# A Kunitz domain and a small helical binder: a walk across the interface

## The site

The most distinctive residue of this site is an arginine on a strand, a long, positively charged side chain with a second arginine just before it and hydrophobic residues nearby. It belongs to a BPTI/Kunitz inhibitor domain-containing protein from the blowfly *Lucilia cuprina*. Kunitz domains are best known as protease inhibitors.

Target sequence: MKVIHIISLIVVLFATYSSGQRCLGGPVTSVCAGDPNIGQTGANCVARILWFYNTAIRQCRRMLYLGCGGNDNRWCSYIDCKLGCRRGRL

The binder was a 63-residue minibinder.

Starting design: QNHLFIELKRILKNLKSPGIIRSILAALEEYKAQLEKAKAGKEPEDFYITEEEVDELIKIAKQ

A model of the two together, with the target as the first chain:
């Protein structure tokens, strides 16, 4: 099996491994409730910008997520958060 | 009161691992880049941490 085929298999496995999350650091299912939680640091935890829904002001806000842990009030993008937290509109 | 800034500041001051600090610094630099795009009208204006607070966190991470 050639190196190119091994690389292709690694890319496919990475893509399928990530299919339950829409982005690195995103939860399987995002929710529109709970206090924002930036999570925890760790050796395999990659920090990045995610979004949370602020229920008090009914707005999606950026947070710097530490890469591990936290709660399910984490969204991969502003648009995903806005659309996902628009109750009863659609 | 910005609880996310306070918690981030505390964490950064106590971190010892260069690899973890570099990951956080990269994310902070991206956050600042998005702030600059928002000033140019290219990004939504929903930043929870101010530019001054981001600059302080970056300074701590580089120490």
């Amino acid at each position: 099996m050639k190196v190119i085929h091994i690389i292709s298999l690694i890319v496919v496995l990475f893509a399928t491994y990530s299919s339950g999350q829409r982005c690195l650091g995103g939860p399987v299912t995002s929710v529109c409730a709970g206090d924002p939680n930036i999570g925890q640091t760790g050796a395999n935890c990659v920090a990045r910008i995610l979004w949370f829904y602020n229920t008090a002001i009914r707005q999606c806000r950026r947070m710097l997520y530490l890469g591990c842990g936290g709660n399910d009030n984490r969204w991969c993008s502003y648009i995903d958060c806005k659309l996902g937290c628009r109750r009863g509109r659609l | 009161q910005n609880h996310l800034f306070i918690e981030l500041k505390r964490i950064l001051k106590n971190l010892k691992s260069p690899g973890i600090i570099r990951s956080i610094l990269a994310a902070l630099e991206e956050y600042k880049a998005q702030l600059e795009k928002a000033k140019a009208g290219k990004e939504p204006e929903d930043f929870y941490i101010t530019e001054e607070e981001v600059d302080e966190l970056i300074k701590i991470a580089k120490q």

That arginine is the target's R62. In the starting model, the binder's Q34 hydrogen-bonded to it, E43 formed a salt bridge with it, and P44 reached it through its backbone. The binder's two helices covered a more hydrophobic stretch: L4 and L8 met the target's I38, while A27 and L28 met its L64. Every structure here, and every verdict on binding, came from a prediction model's view of the interface; nothing was tested in the lab.

Each variant was compared with the incumbent, the best design so far.

## The helices over target residues I38, A47 and L64

A27L/E30D/Q34E vs. the incumbent, in predicted binding: advantage to the incumbent. L27 kept alanine's contacts with the target's A47, R48 and L64. D30, however, lost E30's contact with I49, and E34 only grazed R62, where Q34 had hydrogen-bonded. S23 also lost its hydrogen bond to the backbone of A47. Aspartate's shorter side chain may explain the gap at I49, but the three substitutions can't be separated.

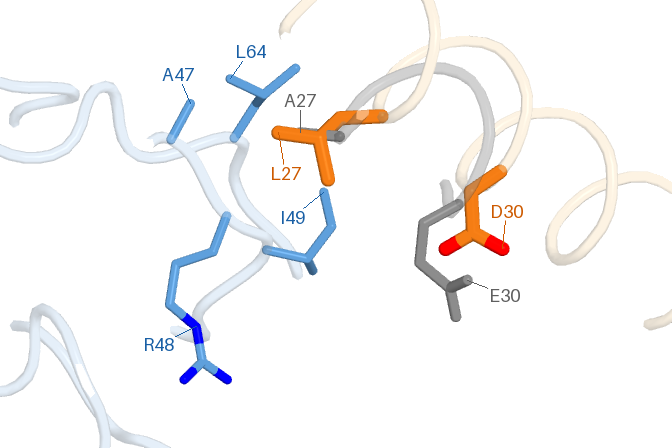
Close-up of A27L and E30D with target residues A47, R48, I49 and L64; the old side chains are gray, the new ones orange and the target blue. These views use one predicted model apiece and draw its polar contacts as dashes; the text goes by what most predictions agree on, which may be fewer bonds.

For the L8W/A27G variant, binding to the target probably deteriorated, and by a wide margin. W8 still met the target's I38 and L64, and added L66. G27 merely brushed I49 and L64, where A27 had packed against A47, R48 and L64. Glycine has no side chain to fill that space, a likely part of the loss, though tryptophan's bulk may have contributed.

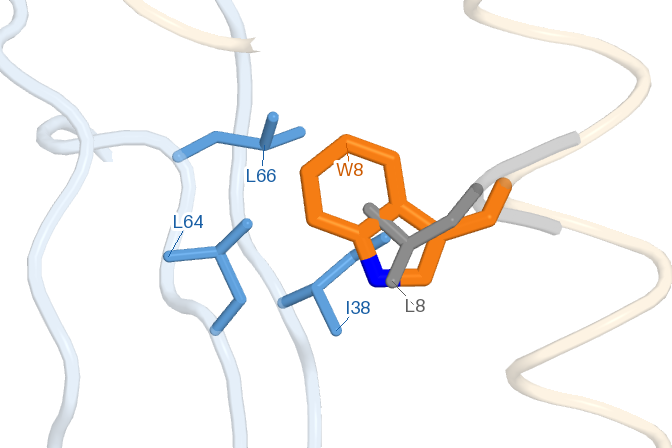
Close-up of L8W with target residues I38, L64 and L66.

It was E7Y/F47S whose consequences came next: predicted binding held at about the same level. Y7 stayed on the target's I38, as E7 had. S47 lost both F47's backbone hydrogen bond to R61 and its packing against R62. New contacts from Q34 to I49 and from E43 to Y78 may have compensated. The incumbent stayed as it was.

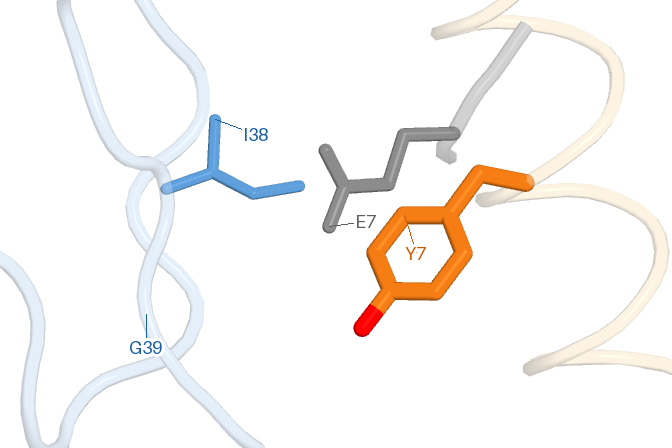
Close-up of E7Y with target residues I38 and G39.

S23L/L28Y and its consequence for complex formation with the target: a large predicted loss. In the incumbent, S23 hydrogen-bonded to the backbone of the target's A47, and L28 packed against L64. Leucine can't make a side-chain hydrogen bond, which may have mattered at position 23. The model couldn't place this variant reliably, so its new contacts are unknown.

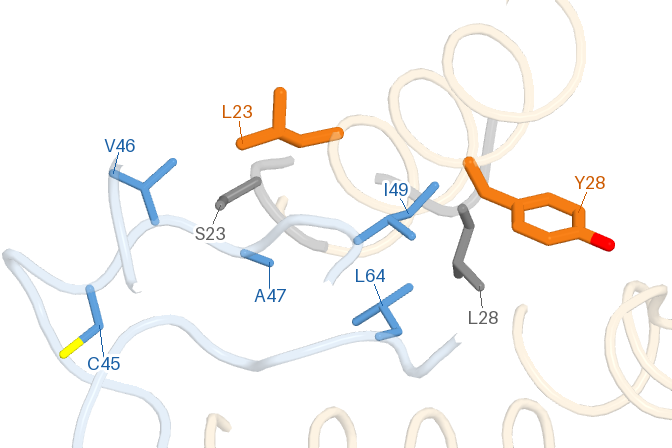
Close-up of S23L and L28Y, laid onto the earlier design's pose, with target residues C45, V46, A47, I49 and L64.

## The loop by target residues W51, R61 and R62

As for I11V/D46N, the binder ended up binding better, according to the model. V11 settled against the target's L66, which I11 had only skimmed. N46 gave up D46's contact with W51, but packed against R61 and formed a backbone-to-backbone hydrogen bond with R62. Those contacts fit the gain, without showing which substitution earned it. Both were carried forward into a new incumbent.

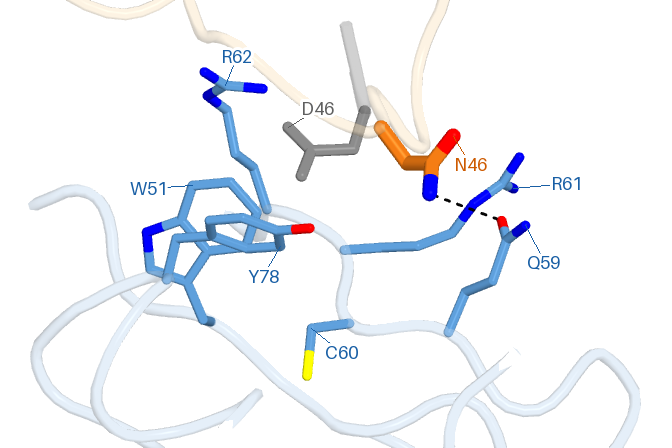
Close-up of D46N with target residues W51, Q59, C60, R61, R62 and Y78.

The binder with E43A/E45W/Y48F was a comparable predicted hit to the incumbent. In that incumbent's model, E43 had no lasting contact with the target, and A43 only skimmed R62. W45 made just a glancing contact with R61. F48 kept Y48's packing against F52 but lost R61; phenylalanine retains the aromatic ring, which may be why F52 was kept. None of the three was carried forward.

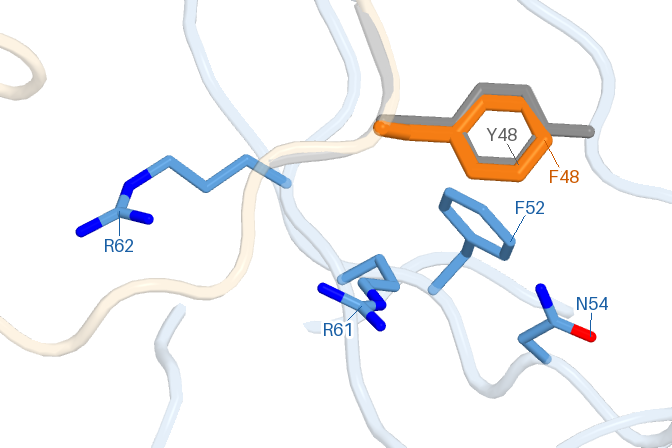
Close-up of Y48F with target residues F52, N54, R61 and R62.

L28F/Q34R vs. the incumbent, in predicted binding: a large advantage to the incumbent. F28 still packed against the target's L64. At position 34, a hydrogen bond to R62 gave way to an arginine packed beside another arginine, and repulsion between the two positive charges probably hurt. A27 also lost L64, and Y31 lost R62. The cost of L28F alone remains unknown.

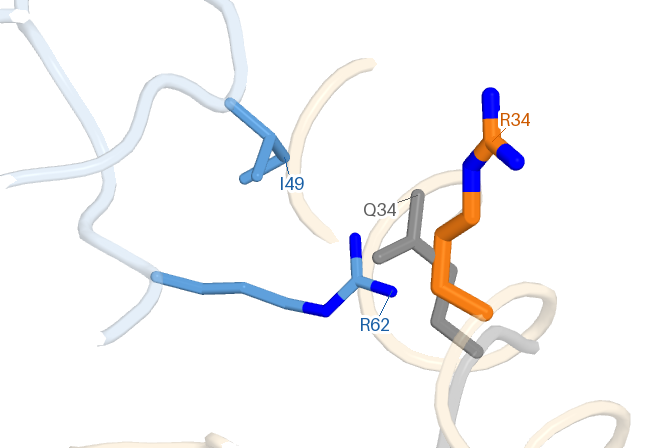
Close-up of Q34R with target residues I49 and R62.

## Helix 2 from target residue G42 to A47

For the E7A/I20L/L35I variant, binding to the target probably improved. A7 kept the contact with I38, L20 kept G42 but lost T41, and position 35 had no lasting target contact before or after. Elsewhere, Q34 now packed against R62 and P44 against Y78. The substituted positions themselves don't explain the gain, and no single one can claim it. All three joined I11V/D46N in the new incumbent.

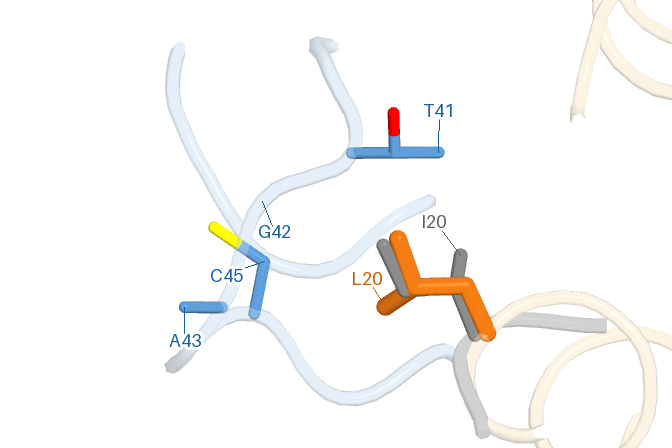
Close-up of I20L with target residues T41, G42, A43 and C45.

It was S23A/F47H whose consequences came next: predicted binding worsened sharply. S23 had hydrogen-bonded to the backbone of the target's A47, which alanine's side chain can't do. F47 had packed against R62 while its backbone bonded to R61. With no trustworthy placement for the variant, the share owed to each substitution stayed open.

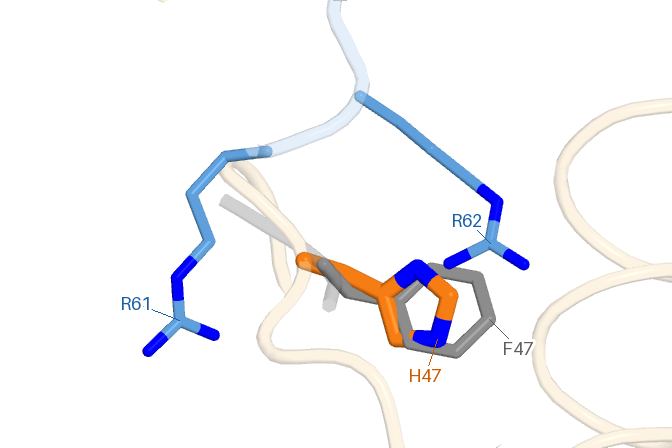
Close-up of F47H, laid onto the earlier design's pose, with target residues R61 and R62.

L8A/L28D and its consequence for complex formation with the target: a large predicted loss. L8 had packed against I38 and L64, and L28 against L64. Alanine offers less hydrophobic surface, and aspartate brings a charge to a hydrophobic neighbor, so both changes plausibly hurt. The variant's own contacts couldn't be read with confidence.

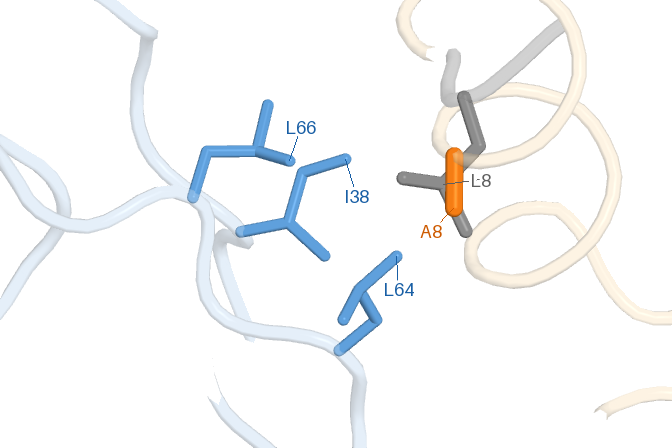
Close-up of L8A with target residues I38, L64 and L66.

## Around target residues T41, I49 and I38

As for L15Y/Y31F/E43L, the binder ended up binding far worse, according to the model. L15 had packed against the target's T41, Y31 against I49 and R62, and E43 had formed a salt bridge with R62. Leucine can't replace that charge pairing, a possible contributor. The model gave no dependable pose, so the damage can't be assigned among the three.

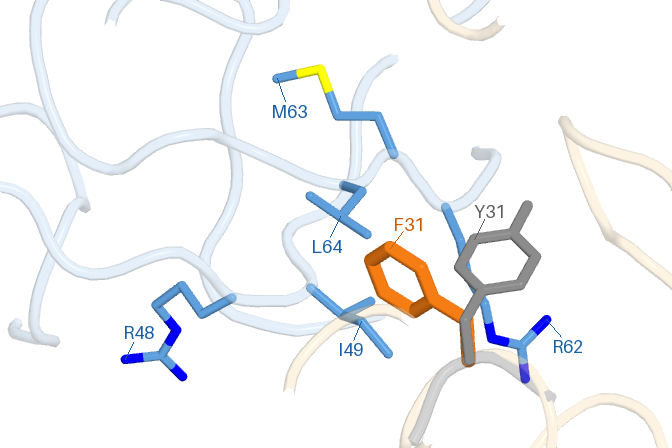
Close-up of Y31F, laid onto the earlier design's pose, with target residues R48, I49, R62, M63 and L64.

The binder with L8E/L20I was a much weaker predicted hit than the incumbent. E8 still lay against the target's I38 and L64, but a charged side chain is poorly suited to two hydrophobic ones. I20 regained T41 alongside G42. Around them, H3 lost P36, A7 lost I38, and L4 exchanged I38 for F52. L8E looks the likelier cause, though it wasn't tested alone.

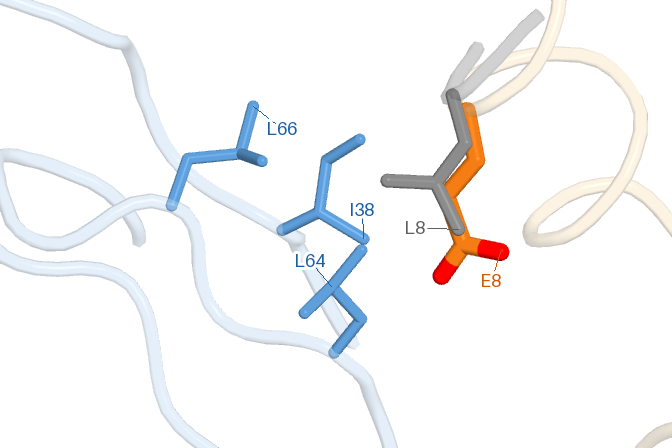
Close-up of L8E with target residues I38, L64 and L66.

L20M/Y48A vs. the incumbent, in predicted binding: advantage to the variant. M20 packed against the target's T41 and C45 instead of G42; methionine's long, flexible side chain may suit that spot. A48 kept F52 while giving up R61. L4 moved from I38 to F52, and Q34 no longer packed against R62. The two substitutions share the credit, and both were carried forward.

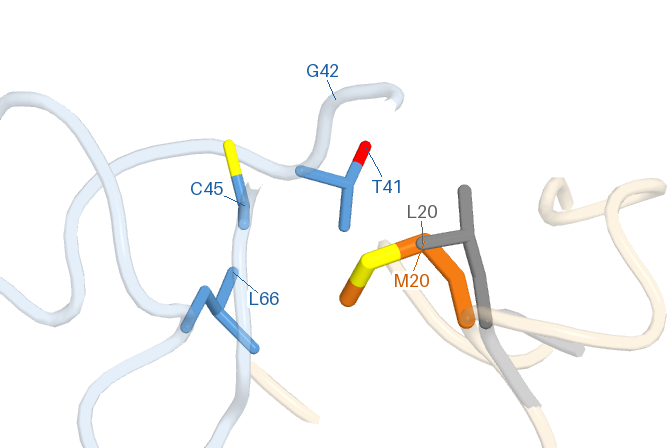
Close-up of L20M with target residues T41, G42, C45 and L66.

## The arginine strand and target residue A47

For the E43V/A48R variant, binding to the target probably deteriorated, and severely. E43 had formed a salt bridge with R62, and A48 had packed against F52. An arginine at 48 adds positive charge to a region that already holds R61 and R62, which may have been unfavorable. No reliable pose was available to test that reading.

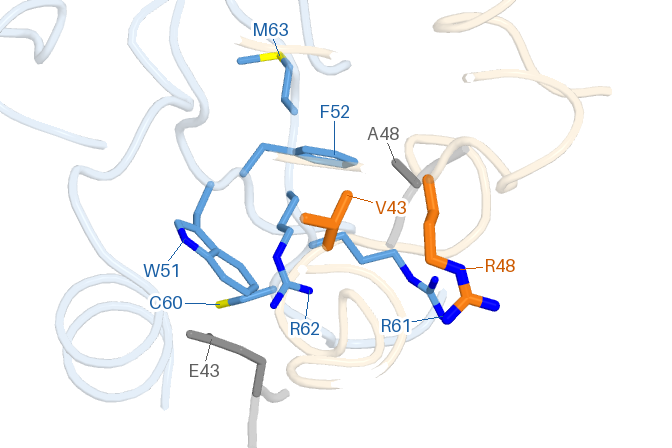
Close-up of A48R and E43V, laid onto the earlier design's pose, with target residues W51, F52, C60, R61, R62 and M63.

It was L28E/F47Y whose consequences came next: predicted binding worsened by a large margin. L28 had packed against the target's L64, where glutamate's charge is a poor substitute for a hydrophobic side chain. F47 had met R61 through its backbone and R62 by packing. The variant's pose was too uncertain to show what tyrosine did there.

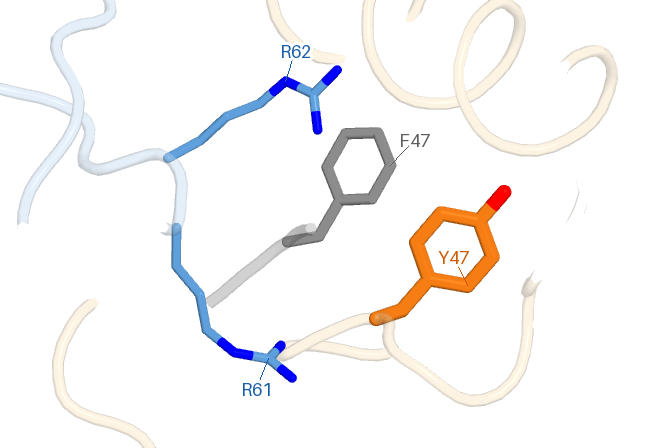
Close-up of F47Y, laid onto the earlier design's pose, with target residues R61 and R62.

A27S/F47L and its consequence for complex formation with the target: a large predicted loss. S27 gained a hydrogen bond to the backbone of A47 but lost R48, while S23 lost its own bond to A47. L47 kept the backbone hydrogen bond to R61 but no longer packed against R62. Serine's polarity may suit this largely hydrophobic spot less well than alanine, though F47L could share the blame.

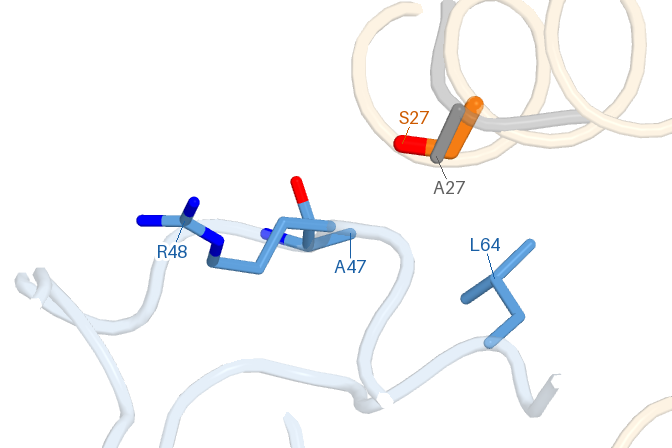
Close-up of A27S with target residues A47, R48 and L64.

As for M20R/P44F/F47W, the binder ended up binding far worse, according to the model. R20 met G42 but lost T41 and C45. F44 barely reached Y78, and lost W51 and the backbone hydrogen bond to R62. W47 kept F47's contacts with R61 and R62. The salt bridge from E43 to R62 also vanished. Arginine's charge may have suited position 20 poorly, but P44F disturbed as much.

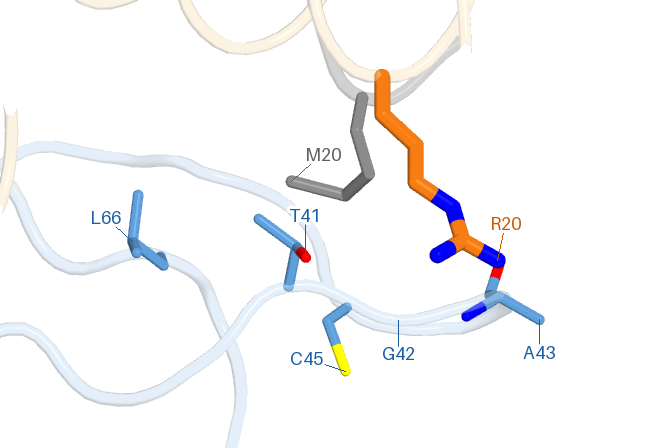
Close-up of M20R with target residues T41, G42, A43, C45 and L66.

The binder with A27V/F47I was a much weaker predicted hit than the incumbent. V27 kept A47, R48 and L64 and even added I49, so its own contacts don't explain the loss. I47 kept the backbone bond to R61 but lost its packing against R62. S23 lost its hydrogen bond to A47, and M20 moved from T41 and C45 to G42. Valine's extra bulk may have shifted the helix.

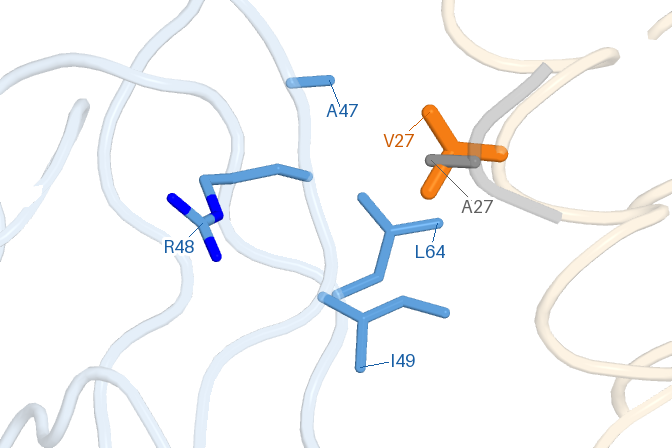
Close-up of A27V with target residues A47, R48, I49 and L64.

## The final design

The incumbent after L20M/Y48A was therefore the overall best. It differs from the start by E7A, I11V, I20M, L35I, D46N and Y48A, and its binding was predicted to be far better than the starting design's.

Final design: QNHLFIALKRVLKNLKSPGMIRSILAALEEYKAQIEKAKAGKEPENFAITEEEVDELIKIAKQ

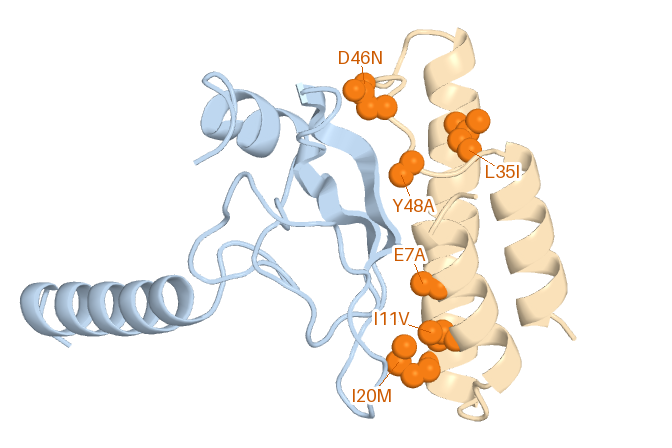
The whole final complex, with the target in pale blue, the binder in pale orange, and the side chains that differ from the start as orange spheres.

## What this target wants from a binder

The predictions favor a hydrophobic helical face against the target's I38, A47 and L64. Leucine is the safest choice at binder positions 8 and 28: every replacement there, whether aromatic, acidic or, at position 8, alanine, came with a large predicted loss, though always alongside another change. Position 27 favors a small alanine. Glycine, serine, valine and leucine all accompanied losses, and with the last three S23 lost its hydrogen bond to A47. Keeping serine at 23 is the cautious course.

Near T41 and C45, position 20 seems to favor a flexible, uncharged side chain such as methionine. Position 7 is more forgiving: alanine was part of a gain, and tyrosine part of a tie.

Around R62, the predictions favor a neutral glutamine at 34 over either charge, and asparagine at 46. Glutamate at 43 can pair with R62, yet alanine was tolerated there in one combination. Phenylalanine at 47 is a sensible default rather than a proven need, since serine appeared in a tie while the other replacements appeared only in losing combinations. At 48, a small alanine against F52 looks suitable, and added positive charge is best avoided.